The target is a GP-PDE domain-containing protein from the Terrabacteria group, and the sequence used here may be just one domain of it.

Target sequence: MPLISDNWMLHFRWMGDGPMPDDERMKLRGIVERAHRQGQRVRFWATPDAPGRARDAVWTEVLRAGVDYINTDDLGGLRQFLLQHDPAPSAPHR

Its site spans helices, strands and loops, mixing charged and hydrophobic side chains. The binder is an antibody Fv, numbered sequentially along each chain rather than by an antibody scheme.

Starting binder: VH: QVQLQESGPGLVKPSETLSLTCSISGVSINKNIWSWIRQSPGKGLEWIGYIYGKDNTNYNPSLKSRLTISVDTSKNQFSLKITSVTAADTAVYYCASWSNSSGKITVYWGQGTPVTVSS VL: EIVLTQSPATLSVSPGGRASLSCRASQSDGDDLSWYQQKPGQAPRLVIYGTSYRATDISPRFSGSRSGTDFNLTISRMQSGDFAVYFCQQREIGSVTFGQGTKLEIK

Modelled complex:
């Protein structure tokens, strides 16, 4: 499966502080939908990765949008997050 | 206060390697997305690629086989190498940075450095 | 790969007038289109990002819009500093492309 991968900060201004703006949420979901129609997988890097509300908020939105891989230096934290939020979790990616 | 400055040879022979450096001041190289963009005489802009951190790169697919973008953290610099150059690589080369600071988008540019590929 | 086609290639406008520059994308790229201004001998300058958001310190005389895959930059009350070449840019994942430019010149 072809992978498309890019830096989050190039595409999004929201870094997990407060609710994701509606226009950025729709953009994220559109990116994933277009990639999947073309048989591609999606990964973003440079998302917030310090434990806390901002990271959890971004992880929640990317999981809900169907992003295929989550980059993190905290694999244990991601595993625990996925067990709580995703019955078919995305693969951790480092 | 953030400043970018390209440096490198202005003339490169065909089949040789184009090598440029971008010196950064006013911000740490670890903070931003660092890009190379070129502009052909009389033509539009072409994105070459970018690097984030030490080795996270994305390259223009049309140039990818000939490109290397790398970082020297100790000098706060990043560089571009394009191998096997031809006249089609003659352009003004810019380094640039996309900065997202608390939702405020700023794009910083160097002043550009002309590179000519000629015998 | 998204191809951006700008029109017209050159647009002549009197000072004080209104300019409308077009950028057509070959396929939908969402709302992630930017506009840059470039004056002779200078690097490009970001004017609009995300289709319609003005960059820092850009006059409200500049506005961006879209209809389907057609994007427009509008400049009202043209001033001497607005005569330049304008490029549109899209940033789909893993792909960054620019339009070929529109030269905005004094009539």
């Amino acid at each position: 499966m072809p992978l498309i991968s890019d830096n989050w900060m190039l595409h999004f201004r929201w870094m997990g502080d407060g609710p994701m703006p509606d226009d950025e949420r729709m953009k994220l979901r559109g990116i994933v939908e277009r990639a999947h129609r073309q048989g591609q997988r999606v990964r973003f890097w440079a998302t917030p990765d310090a434990p806390g509300r901002a990271r959890d908020a971004v992880w929640t939105e990317v999981l809900r949008a169907g992003v295929d891989y989550i980059n993190t230096d905290d694999l244990g934290g991601l595993r625990q997050f996925l067990l709580q939020h995703d019955p078919a979790p995305s693969a951790p990616h480092r | 206060q953030v400043q970018l400055q390209e440096s490198g040879p202005g003339l490169v022979k065909p089949s040789e390697t184009l090598s440029l450096t971008c010196s950064i001041s006013g911000v740490s190289i670890n903070k931003n997305i660092w890009s190379w963009i070129r502009q052909s005489p009389g033509k539009g802009l072409e994105w070459i690629g970018y690097i984030y951190g030490k080795d996270n790169t994305n390259y223009n697919p049309s140039l990818k086989s000939r490109l290397t973008i790398s970082v020297d953290t100790s000098k706060n610099q990043f560089s571009l190498k394009i191998t096997s150059v031809t006249a089609a690589d003659t352009a003004v080369y810019y380094c640039a940075s996309w900065s997202n600071s608390s939702g405020k988008i700023t794009v910083y540019w160097g002043q550009g450095t002309p590179v000519t590929v000629s015998s | 790969e998204i191809v951006l086609t700008q029109s017209p290639a050159t647009l002549s406008v009197s000072p004080g007038g209104r300019a409308s520059l077009s950028c057509r994308a070959s396929q939908s790229d969402g709302d992630d289109l930017s506009w840059y201004q470039q004056k002779p001998g200078q690097a490009p300058r970001l004017v609009i990002y995300g289709t319609s958001y003005r960059a820092t310190d850009i006059s409200p005389r500049f506005s961006g819009s879209r209809s389907g895959t057609d994007f427009n930059l509008t400049i009202s009350r043209m001033q001497s500093g607005d005569f330049a070449v304008y490029f549109c840019q899209q940033r789909e994942i893993g792909s960054v492309t620019f339009g070929q430019g529109t030269k905005l010149e004094i009539k």

Every structure and every effect on binding described here is computed, not measured. Each mutant is compared with the parent sequence, meaning the best design so far. The starting binder has no reliably modelled position on the target, so its contacts are unknown.

The first replacement, heavy-chain I105V, shortens a CDR-H3 side chain. The mutant looks like a worse binder than the parent sequence in the prediction. Its placement is also uncertain, so contacts offer no explanation.

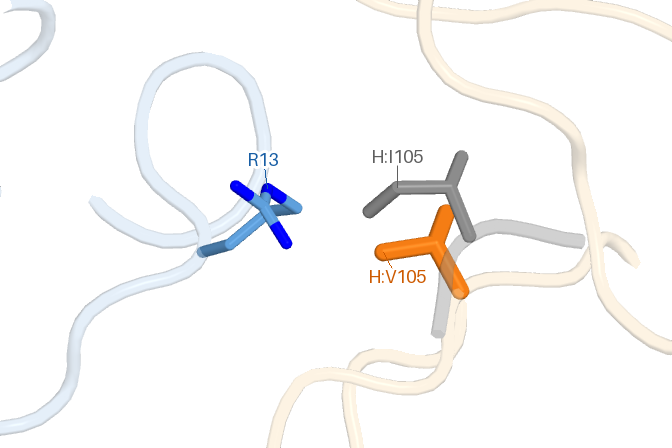
Heavy-chain I105V near target Arg13, with the old side chain in gray, the new one in orange and target residues in blue. Throughout, dashed lines are the polar contacts of just the one model drawn; only those that persist from model to model count as bonds in the text.

Light-chain Y49W enlarges an aromatic framework residue. Against the target, it is predicted to perform on par with the parent sequence. The tryptophan lies against target Arg13, with no evident benefit.

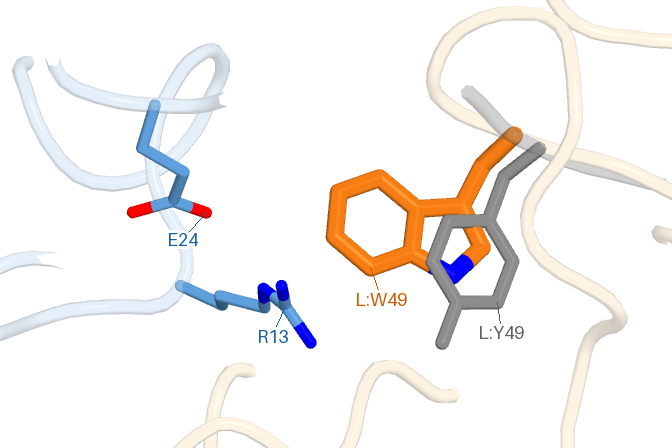
Light-chain Y49W with target Arg13 and Glu24.

Heavy-chain G103E puts an acidic side chain into CDR-H3. Introduced into this binder, it is computed to be a neutral change. The binding geometry remains unresolved.

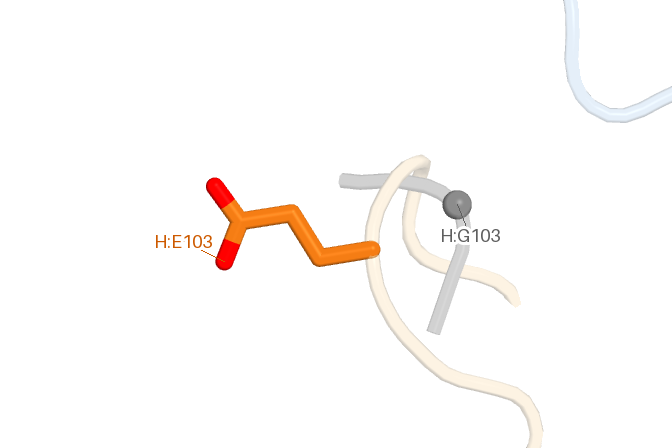
Heavy-chain G103E, with the old binder overlaid on the new pose and no target residue close enough to draw.

Light-chain D32T removes a negative charge from CDR-L1. Taken on its own, it appears to disfavor predicted binding. No dependable complex emerges to show why.

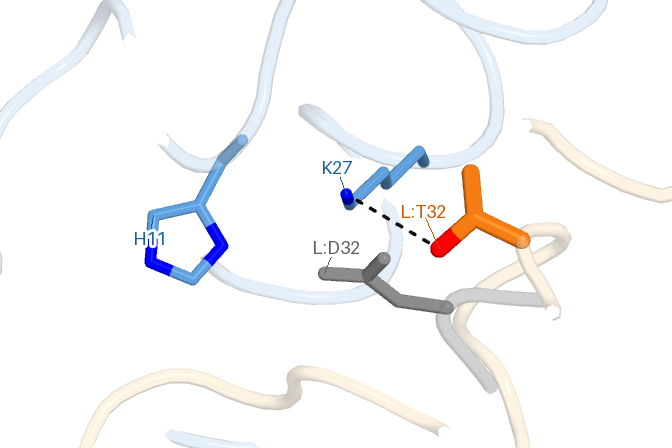
Light-chain D32T with target His11 and Lys27.

Heavy-chain W98L trades an indole in CDR-H3 for a smaller aliphatic group. The interface is expected to become weaker. Leucine offers less surface and no side-chain hydrogen bond, but the model is too uncertain to blame either.

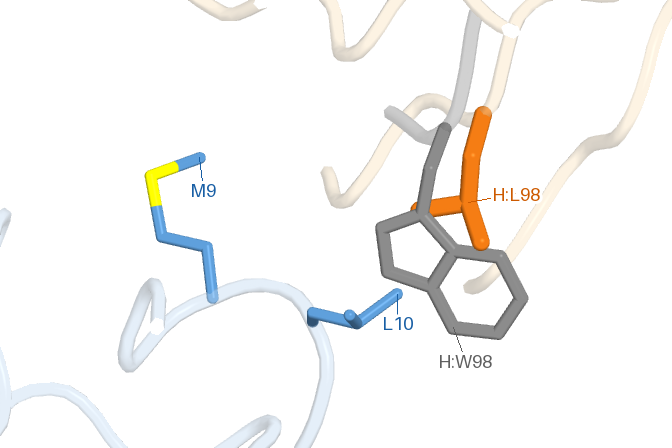
Heavy-chain W98L with target Met9 and Leu10.

Heavy-chain N100S, in the same loop, exchanges an amide for a shorter hydroxyl side chain. As modelled, this looks like a worse binder than the parent sequence. Again, no contacts can be assigned.

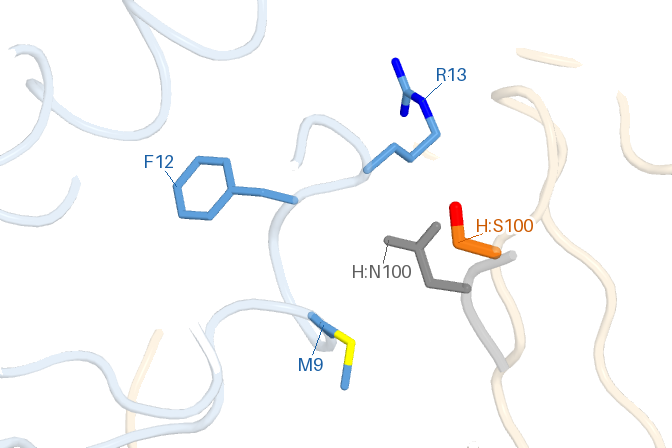
Heavy-chain N100S with target Met9, Phe12 and Arg13.

Light-chain I93N makes a hydrophobic CDR-L3 position polar. Its computed performance falls below that of the parent sequence. Losing nonpolar surface may matter, although the mutant's position is unsettled.

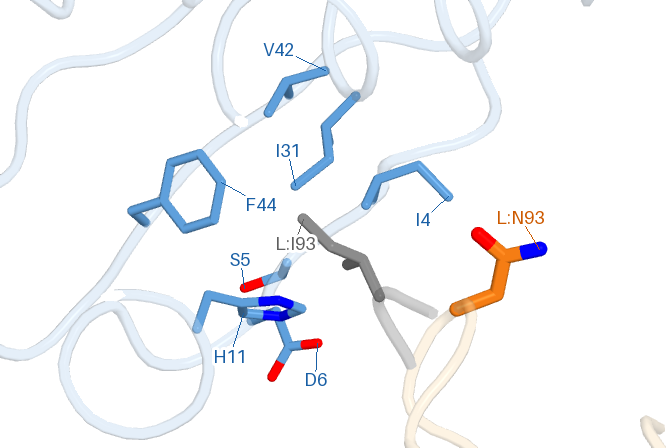
Light-chain I93N with target Ile4, Ser5, Asp6, His11, Ile31, Val42 and Phe44.

Light-chain S28R adds a long, basic side chain to CDR-L1. The change is predicted to be neutral for binding. The arginine only grazes target Arg34, a like-charged neighbor.

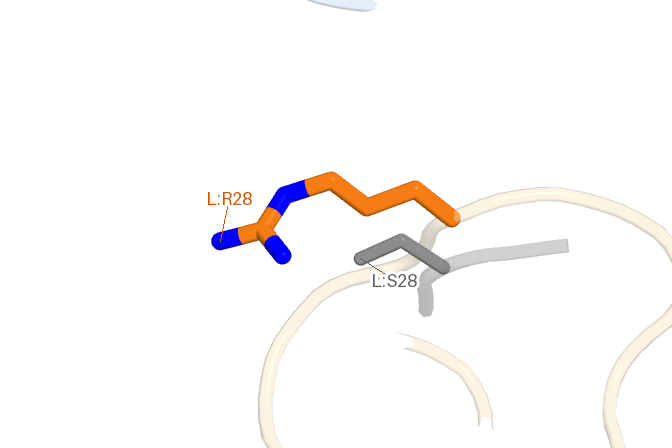
Light-chain S28R, with no target residue close enough to draw.

Heavy-chain Y52V removes an aromatic ring from CDR-H2. By itself, it appears to disfavor binding in the model. With no trustworthy placement, the cause stays open.

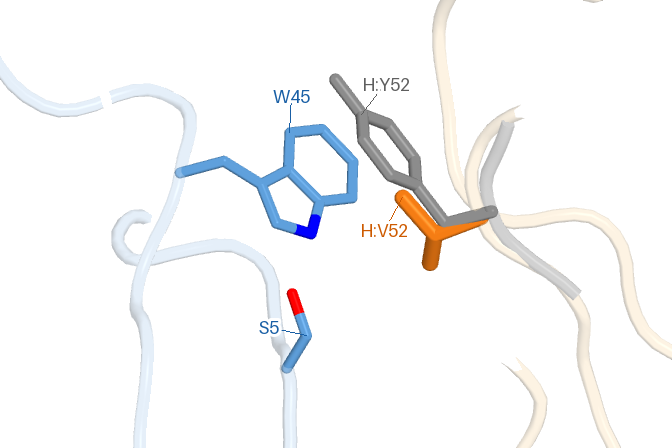
Heavy-chain Y52V with target Ser5 and Trp45, the old binder overlaid on the new pose.

Light-chain G30Y replaces a flexible CDR-L1 glycine with a bulky aromatic residue. Under G30Y, the interface is expected to become stronger, and this mutant becomes the parent sequence. The complex is now defined well enough to read its contacts. The tyrosine merely brushes target Arg34, which hardly explains the gain; it may instead restrict the loop's shape.

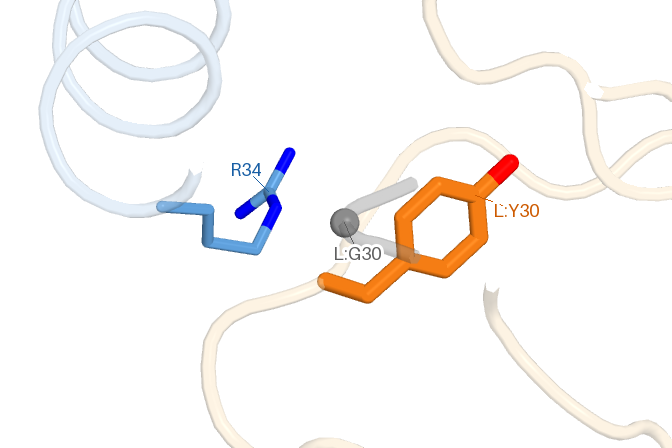
Light-chain G30Y with target Arg34.

Heavy-chain Y50A truncates a CDR-H2 tyrosine that hydrogen-bonds to target Asp6 and rests against Asp6 and Leu10. The mutant looks like a far worse binder in the prediction. Its position on the target becomes uncertain, suggesting that the ring, its hydroxyl or both help anchor the complex.

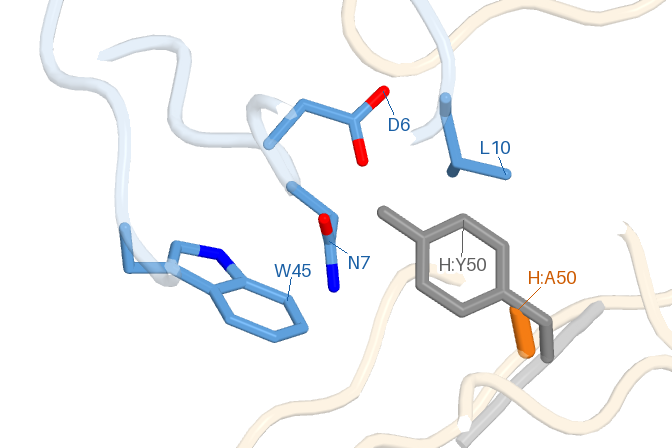
Heavy-chain Y50A with target Asp6, Asn7, Leu10 and Trp45.

Light-chain I93L changes the branching of a side chain that contacts target Ile4, Ser5, Asp6, Ile31 and Phe44. Against the target, the mutant is predicted to perform far better than the parent sequence, and the replacement is carried forward. Leucine gives up Ser5 and reaches Val42 while keeping the other contacts. Because it branches farther from the backbone, it probably fits this hydrophobic patch more deeply. The patch would also account for the poorer result with asparagine.

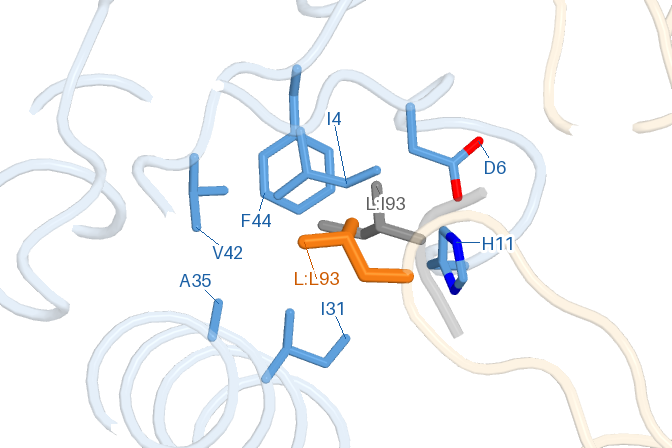
Light-chain I93L with target Ile4, Asp6, His11, Ile31, Ala35, Val42 and Phe44.

Heavy-chain N56K lengthens and charges a CDR-H2 residue lying against target Trp45. Introduced into this binder, it is a predicted improvement and joins the parent sequence. The lysine keeps the same partner, while heavy-chain Tyr50 loses contact with target Leu10. Lysine's methylene chain and positive charge may both suit the indole face, although the contacts alone do not establish this.

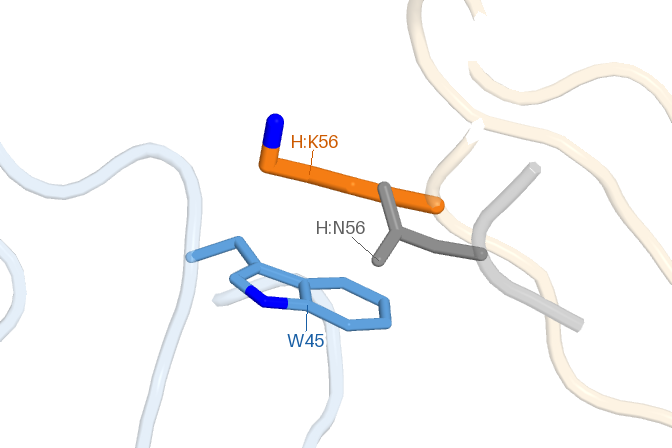
Heavy-chain N56K with target Trp45.

Light-chain D32T now returns in the current parent sequence, where the aspartate lies against target Lys27 and forms a salt bridge with it. Here it appears to strongly disfavor computed binding. Threonine still touches Lys27 and hydrogen-bonds to it, but cannot pair with its charge. Other contacts shift too: light-chain Asp31 gains a salt bridge to target Arg34, while heavy-chain Tyr50 and Asn58 lose hydrogen bonds to the target backbone. The missing charge is the likeliest cause, consistent with the earlier result for this replacement.

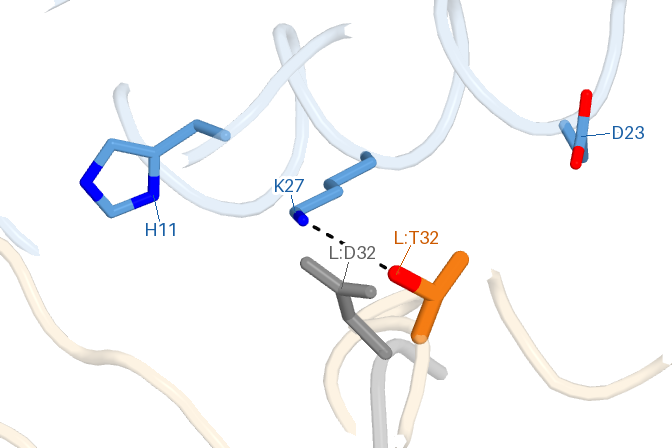
Light-chain D32T with target His11, Asp23 and Lys27.

Heavy-chain I33V trims a CDR-H1 side chain in contact with target Asn7 and Leu10. The modelled interface becomes neither stronger nor weaker, and the parent sequence is retained. Valine reaches the same partners, so the extra carbon seems dispensable. Nearby, heavy-chain Tyr50 and Tyr52 gain packing contacts while heavy-chain Asn58 and Trp98 lose hydrogen bonds, perhaps in an even trade.

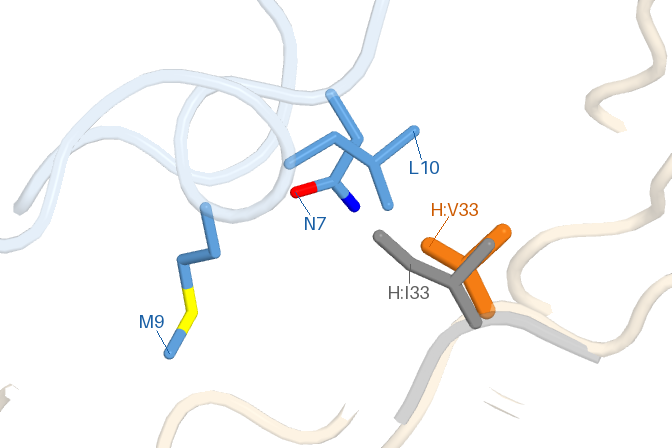
Heavy-chain I33V with target Asn7, Met9 and Leu10.

Light-chain L93G removes the side chain nestled among target Ile4, Asp6, His11, Ile31, Val42 and Phe44. This mutant looks like a far worse predicted binder than the parent sequence. Glycine makes only a backbone hydrogen bond to Asp6, and heavy-chain Tyr50 and Asn58 each lose a contact with that residue. Leaving the hydrophobic patch unfilled probably explains most of the loss.

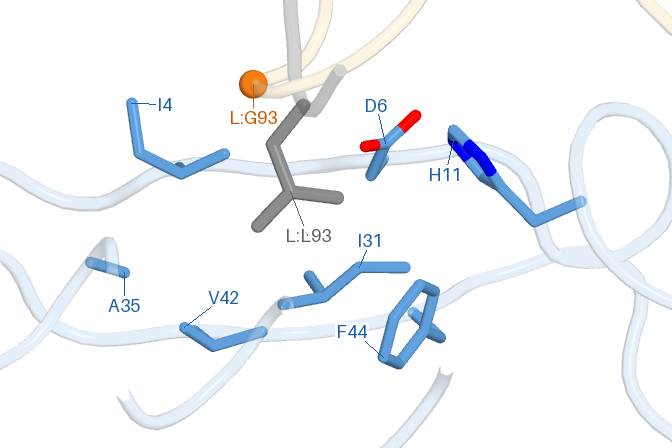
Light-chain L93G with target Ile4, Asp6, His11, Ile31, Ala35, Val42 and Phe44.

The best design combines light-chain G30Y/I93L with heavy-chain N56K. It is predicted to bind far better than the starting binder, through a confidently modelled interface.

Final binder: VH: QVQLQESGPGLVKPSETLSLTCSISGVSINKNIWSWIRQSPGKGLEWIGYIYGKDKTNYNPSLKSRLTISVDTSKNQFSLKITSVTAADTAVYYCASWSNSSGKITVYWGQGTPVTVSS VL: EIVLTQSPATLSVSPGGRASLSCRASQSDYDDLSWYQQKPGQAPRLVIYGTSYRATDISPRFSGSRSGTDFNLTISRMQSGDFAVYFCQQRELGSVTFGQGTKLEIK

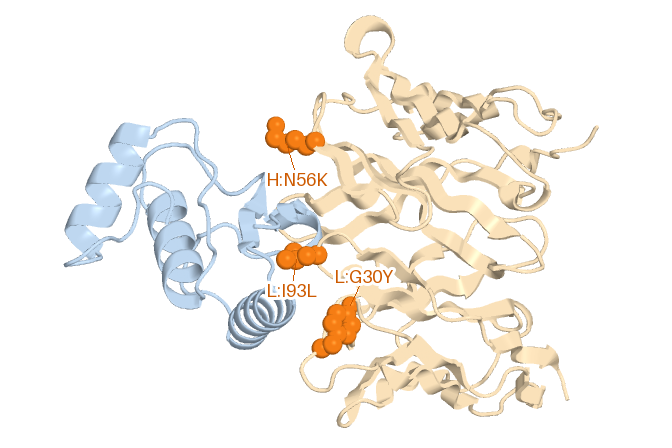
The final complex, with the target in pale blue, the binder in pale orange and side chains that differ from the start as orange spheres.

The predictions favor a hydrophobic anchor supported by hydrogen bonds and complementary charges. Light-chain position 93 does best with leucine, which fills the patch formed by target Ile4, Ile31, Val42 and Phe44. Heavy-chain Tyr50 supplies a ring and a hydroxyl beside target Asp6, and light-chain Asp32 supplies a negative charge for target Lys27. Lysine is preferred to asparagine at heavy-chain 56, against target Trp45, and tyrosine to glycine at light-chain 30, for less clear reasons.

In the final model, heavy-chain Trp98 and Asn100 hydrogen-bond to the target backbone at Met9, heavy-chain Tyr52 meets target Asn7 and Ala46, and heavy-chain Ile105 meets target Arg13. These contacts may explain why smaller residues fare worse at those positions. Light-chain Asp29 and Glu92 pair with target Arg34, although neither was varied.

The tested replacements at heavy-chain 33 and 103 and light-chain 28 and 49 make little difference. The changes predicted to cost most, and so to be avoided, are emptying the hydrophobic patch, truncating heavy-chain Tyr50 and removing the charge opposite target Lys27.